Substitutions in a minibinder designed against the GntR-family regulator YhcF

Target, the DNA-binding transcriptional regulator YhcF from Actinomycetes: MNEDAGPIFRQVAAEIENAIVDGSLAEESQAPSSNELAAFHRINPATAAKGLNQLVADGVLTKRRGVGMFVATGAREQLLKRRRGEFADQYVRPLMTEAQKLGISAGELAAMIDDWTNQR

Starting minibinder, 91 residues: SIREARRELRRRKDRLYNQNPPPWSDEQMDIALAIDDIFDKPEITRADVAELEDLLDRFARAAERAARRRRGKPPPRQGEERARLFERAFQ

The predicted pose of the binder on its target:
Amino acid sequence: MNEDAGPIFRQVAAEIENAIVDGSLAEESQAPSSNELAAFHRINPATAAKGLNQLVADGVLTKRRGVGMFVATGAREQLLKRRRGEFADQYVRPLMTEAQKLGISAGELAAMIDDWTNQR
Amino acid sequence: SIREARRELRRRKDRLYNQNPPPWSDEQMDIALAIDDIFDKPEITRADVAELEDLLDRFARAAERAARRRRGKPPPRQGEERARLFERAFQ
Repeated sequence: MNEDAGPIFRQVAAEIENAIVDGSLAEESQAPSSNELAAFHRINPATAAKGLNQLVADGVLTKRRGVGMFVATGAREQLLKRRRGEFADQYVRPLMTEAQKLGISAGELAAMIDDWTNQR
Repeated sequence: SIREARRELRRRKDRLYNQNPPPWSDEQMDIALAIDDIFDKPEITRADVAELEDLLDRFARAAERAARRRRGKPPPRQGEERARLFERAFQ
């Protein structure tokens, strides 16, 4: 965890989401607890809880009182749909803002994307 | 001043958390979340100072209750399975 990369509780939430998206944390399985995340990352348990609670509020996790938090059914597809919907604002807008600052035209940017695509 | 009180209460919080390392009970967790929410405010009020004092007292009592409940308890039973989960998910 790196405080310079934004609030730690959001990084905790992002790690859980990434695990759901890439399949390492299966839908309907039990998510790591606040105490387990705190021990693993050596962070304050309340900070870990804040991250997990954000995911409950987002509908990505469900809380089963006295048992723990579980990955919601359909969470992976919902996260993928949300990430696709946010892609323009999260990635394209900052890209275009920086390109404008550097004097990179839309045509030049398109060429850079084409070059990247041809290398892979 | 309120700024001085905030600094003093943050030092008290840090000592209390260091004296009571994880794992935390649900009760400790809920109280700590409330404490951190107040400290996250850009500015706090006199009412916030009073609430922080109460919450820190309540955290200490919750930690004492949790310690009494833990005496004689076996170690966590999910060690191997949970370790594999963490290695895969958070490598």

The site was mostly helical. On one side, binder helix 4 set F86 and F90 against a largely nonpolar patch around target P32, L37 and F40, while binder R82 paired with target E36. On the other, binder helices 1 and 2 and the loop between them covered target N35 and the stretch from N44 to K50.

All structures and effects on binding were computed, and none was tested by experiment. Each variant was compared with the template, the best design up to that point, and substitutions refer to binder positions.

P22I with L85Y left predicted binding about level. In the loop, I22 kept the proline's contact with target P45 and reached target A39, while Y85 in helix 4 newly met target P32. Binder W24 lost touch with target N44, possibly offsetting these additions. The starting design remained the template.

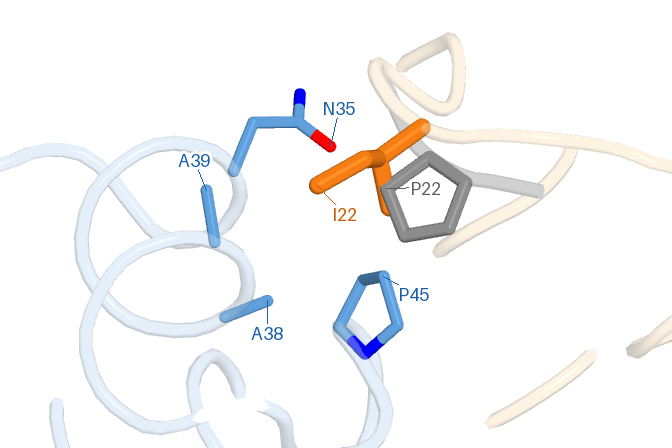
P22I near target N35, A38, A39 and P45, with the old side chain gray, the new one orange and target residues blue. The close-ups each come from a single predicted structure, whose polar contacts are dashed; a bond that most other predictions lack is treated as absent in the text.

A32F with R82Q produced a large predicted loss and was discarded. The variant could not be placed reliably on the target. In the template, A32 of helix 2 grazed target A46, and R82 formed a salt bridge to target E36 and a hydrogen bond to the backbone of target A31. Glutamine lacks the charge for that bridge, and phenylalanine may have been too bulky.

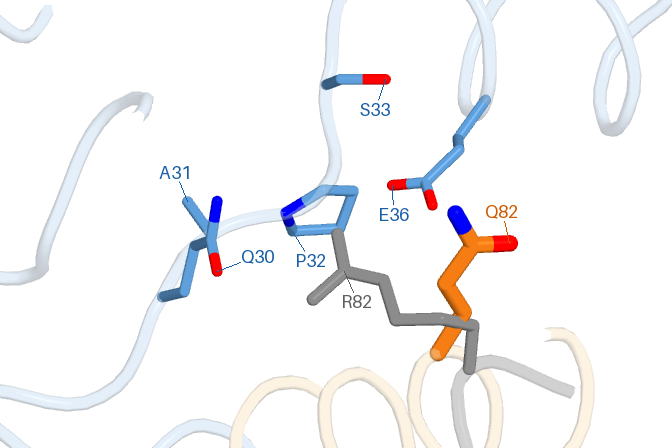
R82Q near target Q30, A31, P32 and E36, with the variant superimposed on the template's pose.

A89L with F90W made no appreciable predicted difference, and the template stood. A89 had only brushed target A19 and S24, whereas leucine rested against target L25. F90 had contacted target E15, I16, P32, L37 and F40, but tryptophan retained only I16. A benefit at one position may have masked a cost at the other.

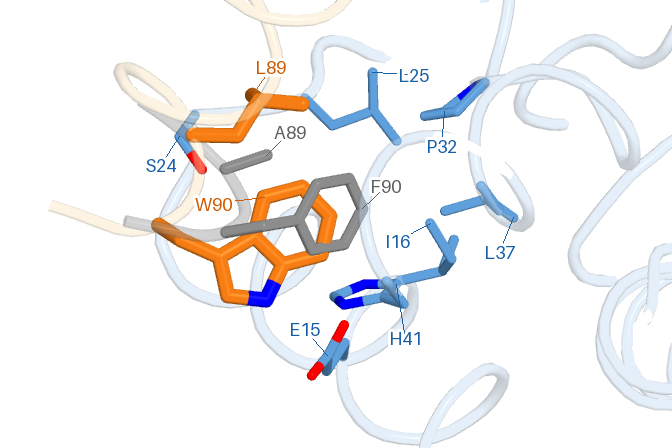
F90W and A89L among target E15, I16, S24, L25, P32 and L37.

For A32S with R82S, the prediction was a loss, and neither was kept. No dependable bound arrangement emerged. Serine is short and uncharged, so it could not reproduce the pairing of R82 with target E36, although the added hydroxyl at binder position 32 may also have contributed.

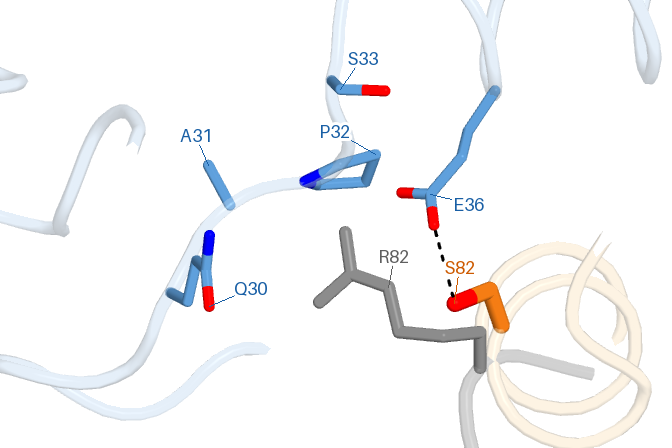
R82S beside target A31, P32 and E36.

D30E with F86I was predicted to be neutral and was not adopted. Neither acid at position 30 in helix 2 engaged the target steadily. Isoleucine touched target P32, E36 and F40 just as phenylalanine had, suggesting that a branched aliphatic group could serve in place of the ring.

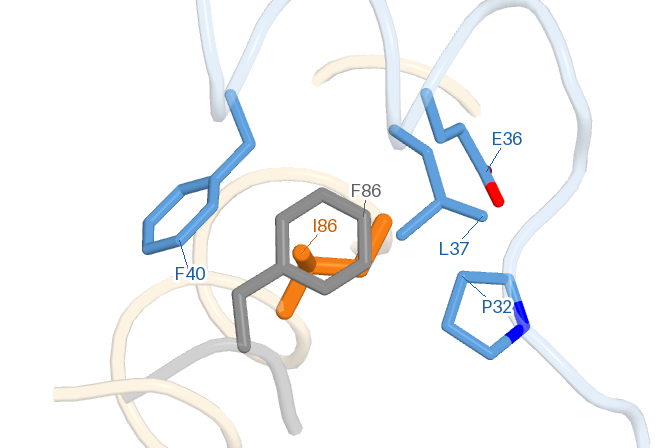
F86I against target P32, E36, L37 and F40.

A large predicted loss followed M29Y with F86E, which were rejected. The binding geometry was too uncertain to assign new contacts. Flexible M29 in helix 2 had lain against target S34, P45 and A49, where a rigid ring might fit poorly. Glutamate at 86 would bring a negative charge next to target E36 and the nonpolar P32 and F40. Either could have been responsible.

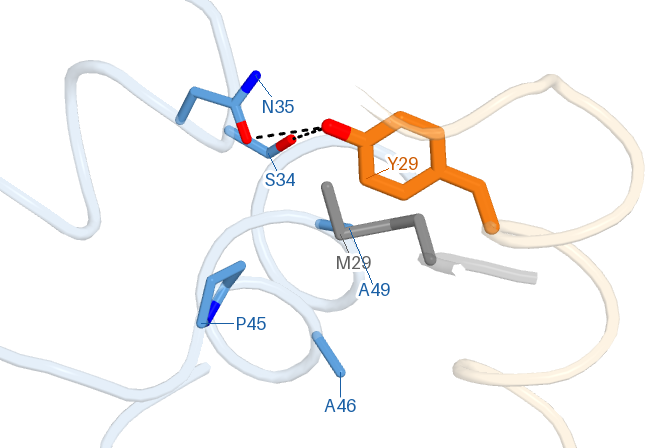
M29Y near target S34, P45, A46 and A49.

A32F with R88Q also gave a large predicted loss, leaving the template unchanged. The complex was not modeled with confidence. R88 in helix 4 had only skimmed target S24, and R82 was intact this time. The shared A32F was therefore the likelier cause, perhaps through crowding near target A46, though it was never tried alone.

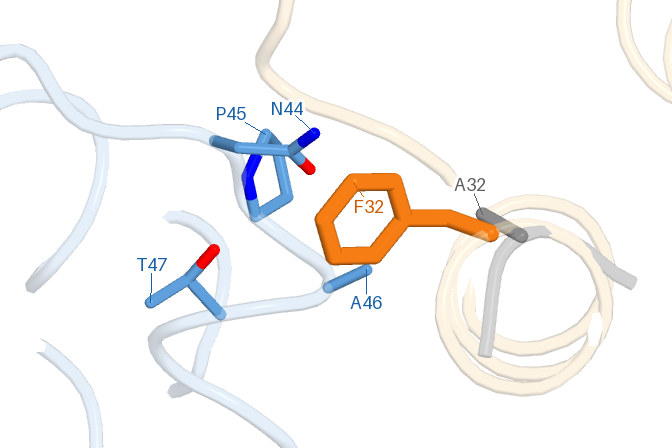
A32F near target N44, P45, A46 and T47, with the variant superimposed on the template's pose.

With P22V and F90L, predicted binding was essentially unchanged, and both were set aside. Valine, like isoleucine earlier, added target A39 to the contact with P45. Leucine held target L37 and F40 but gave up E15, I16 and P32. Position 90 thus seemed to tolerate a smaller hydrophobic group, unless valine compensated.

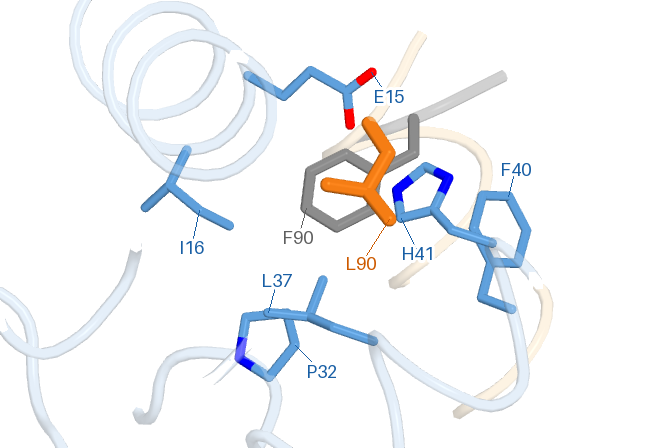
F90L among target E15, I16, P32, L37 and F40.

F86I with A89L yielded a predicted gain and became the template. I86 preserved the contacts with target P32, E36 and F40, while L89 reached target S24, L25 and P32, covering surface that alanine had scarcely approached. Each substitution had appeared in a neutral pair. Here leucine may have fitted better beside the smaller I86, or benefited from the retention of F90.

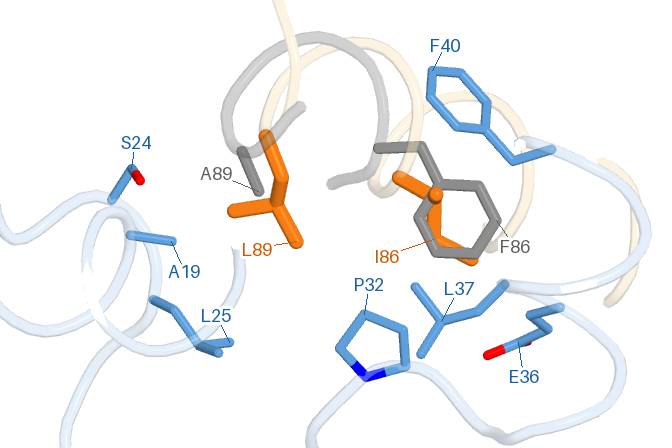
F86I and A89L beside target S24, L25, P32, E36 and F40.

A32L with D40Q led to a large predicted loss and was dropped. No trustworthy placement was obtained. D40 in helix 2 had formed a salt bridge with target K50, which a neutral amide cannot make. Leucine also added bulk near target A46, so the two effects could not be separated.

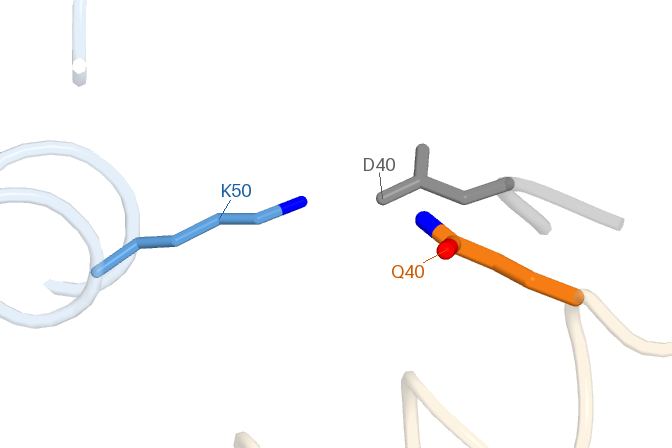
D40Q opposite target K50.

Y17F with A32G brought a predicted gain, and both entered the template. In helix 1, Y17 had by now only a marginal contact with target N44, whereas phenylalanine, lacking the hydroxyl, settled against it. Glycine, like alanine, just grazed target A46, and binder P22 gained contacts with target A38 and A39. Trimming these side chains may have let the binder sit closer, consistent with the losses in every variant that enlarged position 32.

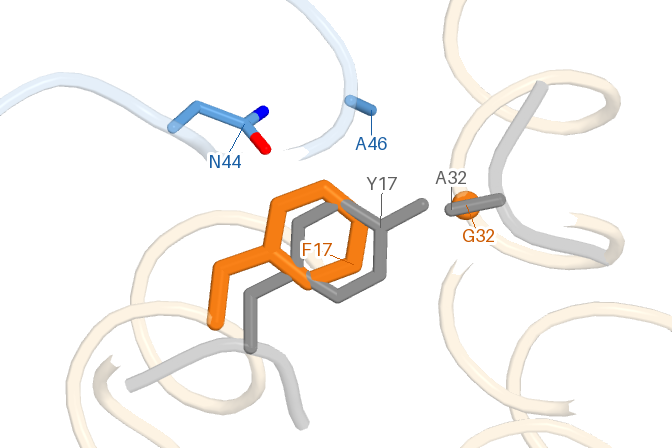
Y17F and A32G near target N44 and A46.

E51R with E87A had little predicted effect and was not retained. Position 51 in helix 3 made no lasting target contact with either charge. In helix 4, alanine touched target F40 as glutamate had, suggesting that this contact did not need the carboxylate.

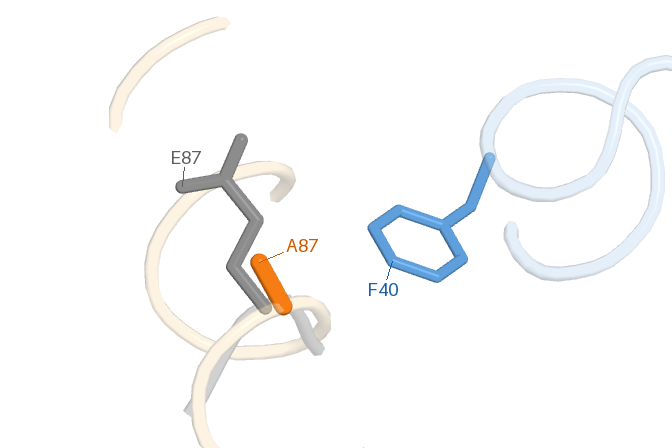
E87A next to target F40.

D36I with K41R registered a predicted gain and was carried forward. D36 in helix 2 had lain at the fringe of target N44, A46 and T47, whereas isoleucine pressed against target A46 and K50. A hydrophobic group plausibly suited the alanine methyl and the aliphatic stem of the lysine better than a carboxylate did. Loop position 41 had no consistent target contact before or after, making D36I the likelier contributor, although it was not isolated.

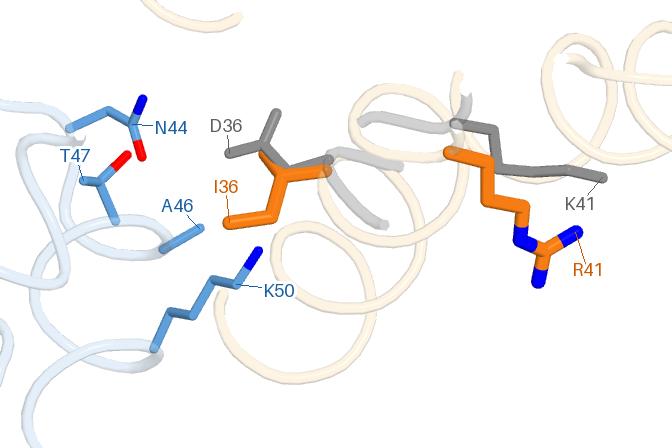
D36I and K41R, with target N44, A46, T47 and K50.

L33H with F90Y incurred a large predicted loss, so the template was kept. The models did not define a reliable complex. L33 in helix 2 had nestled against target A46, A49 and K50, and F90 against target E15, I16, L37 and F40. Both substitutions put polar groups into largely nonpolar contacts, which may have been costly at either site.

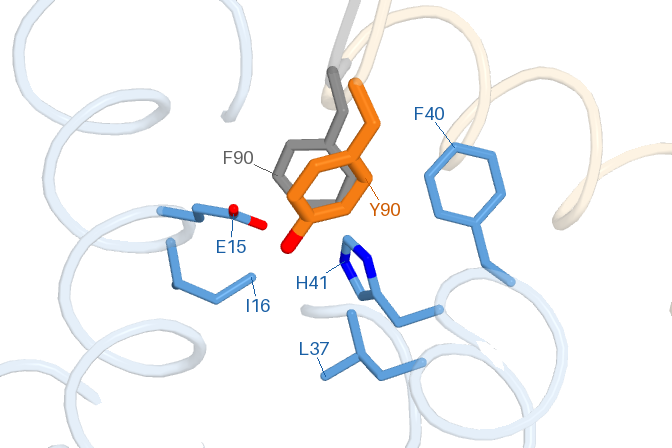
F90Y among target E15, I16, L37, F40 and H41.

D40E with R82Y resulted in a large predicted loss and was not taken up. E40 kept the salt bridge to target K50. Y82 hydrogen-bonded to target Q30 and still touched target E36, but the salt bridge was gone. Binder F90 gained target H41, while binder L89 lost target L25. Removal of the charge pair was a plausible cause, since every variant replacing R82 fared worse, though always alongside another substitution.

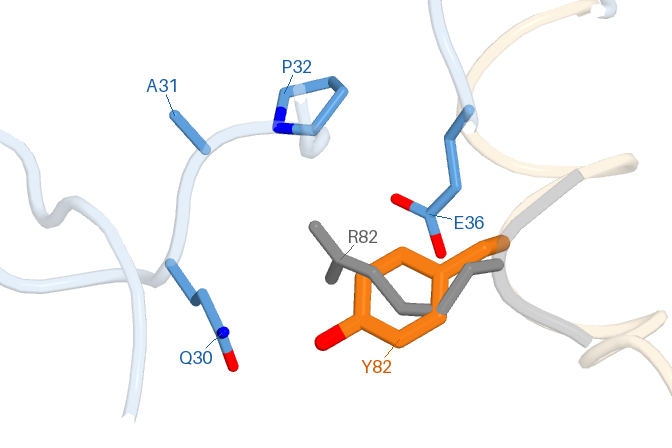
R82Y near target Q30, A31, P32 and E36.

F17Y with W24Y showed a large predicted loss and was rejected. The restored Y17 still contacted target N44. In the loop, Y24 kept tryptophan's backbone hydrogen bond to target N35 and its contact with P45, and added a hydrogen bond to N44, but lost A46. Binder P22 also lost target A39. Reduced nonpolar coverage may have mattered, but the contacts did not fully explain so large an effect.

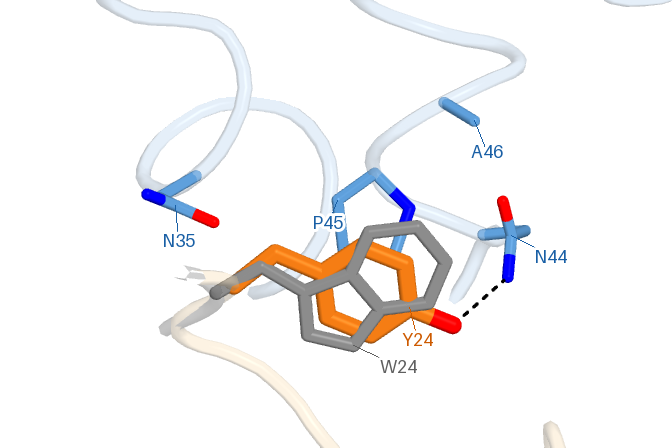
W24Y beside target N35, N44, P45 and A46.

The best design combined Y17F, A32G, D36I, K41R, F86I and A89L. It had a confidently modeled interface and a large predicted gain over the start.

Its sequence was: SIREARRELRRRKDRLFNQNPPPWSDEQMDIGLAIIDIFDRPEITRADVAELEDLLDRFARAAERAARRRRGKPPPRQGEERARLIERLFQ

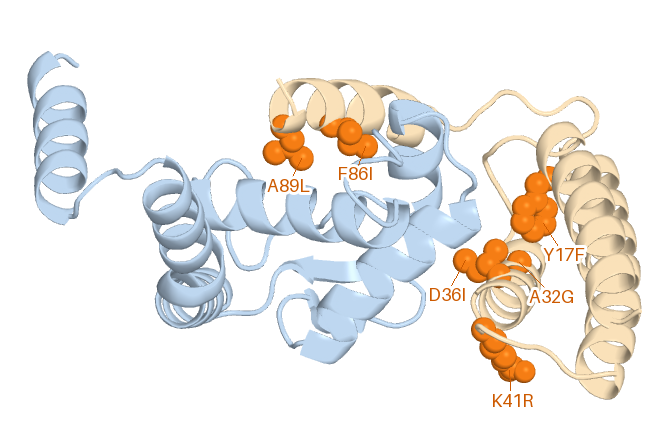
The final complex, with the target pale blue, the binder pale orange and side chains differing from the start as orange spheres.

Overall, the predictions favored hydrophobic coverage of both parts of the site, each flanked by a salt bridge. On helix 4, this meant binder I86, L89 and F90 over target I16, L25, P32, L37 and F40, with R82 opposite target E36. On helix 2, it meant binder M29, L33 and I36 along target P45, A46, A49 and K50, with D40 pairing with that lysine. Between and beside these, binder F17 met target N44, and the loop carrying P22, P23 and W24 covered target N35, A38, A39, P45 and A46.

The models favored glycine at binder position 32 and disfavored variants with anything larger than alanine there. They also disfavored variants that removed either salt bridge, placed tyrosine at binder 24 or 29, or introduced histidine at 33, glutamate at 86 or tyrosine at 90. Because substitutions always came in pairs, these preferences for individual positions remained inferences.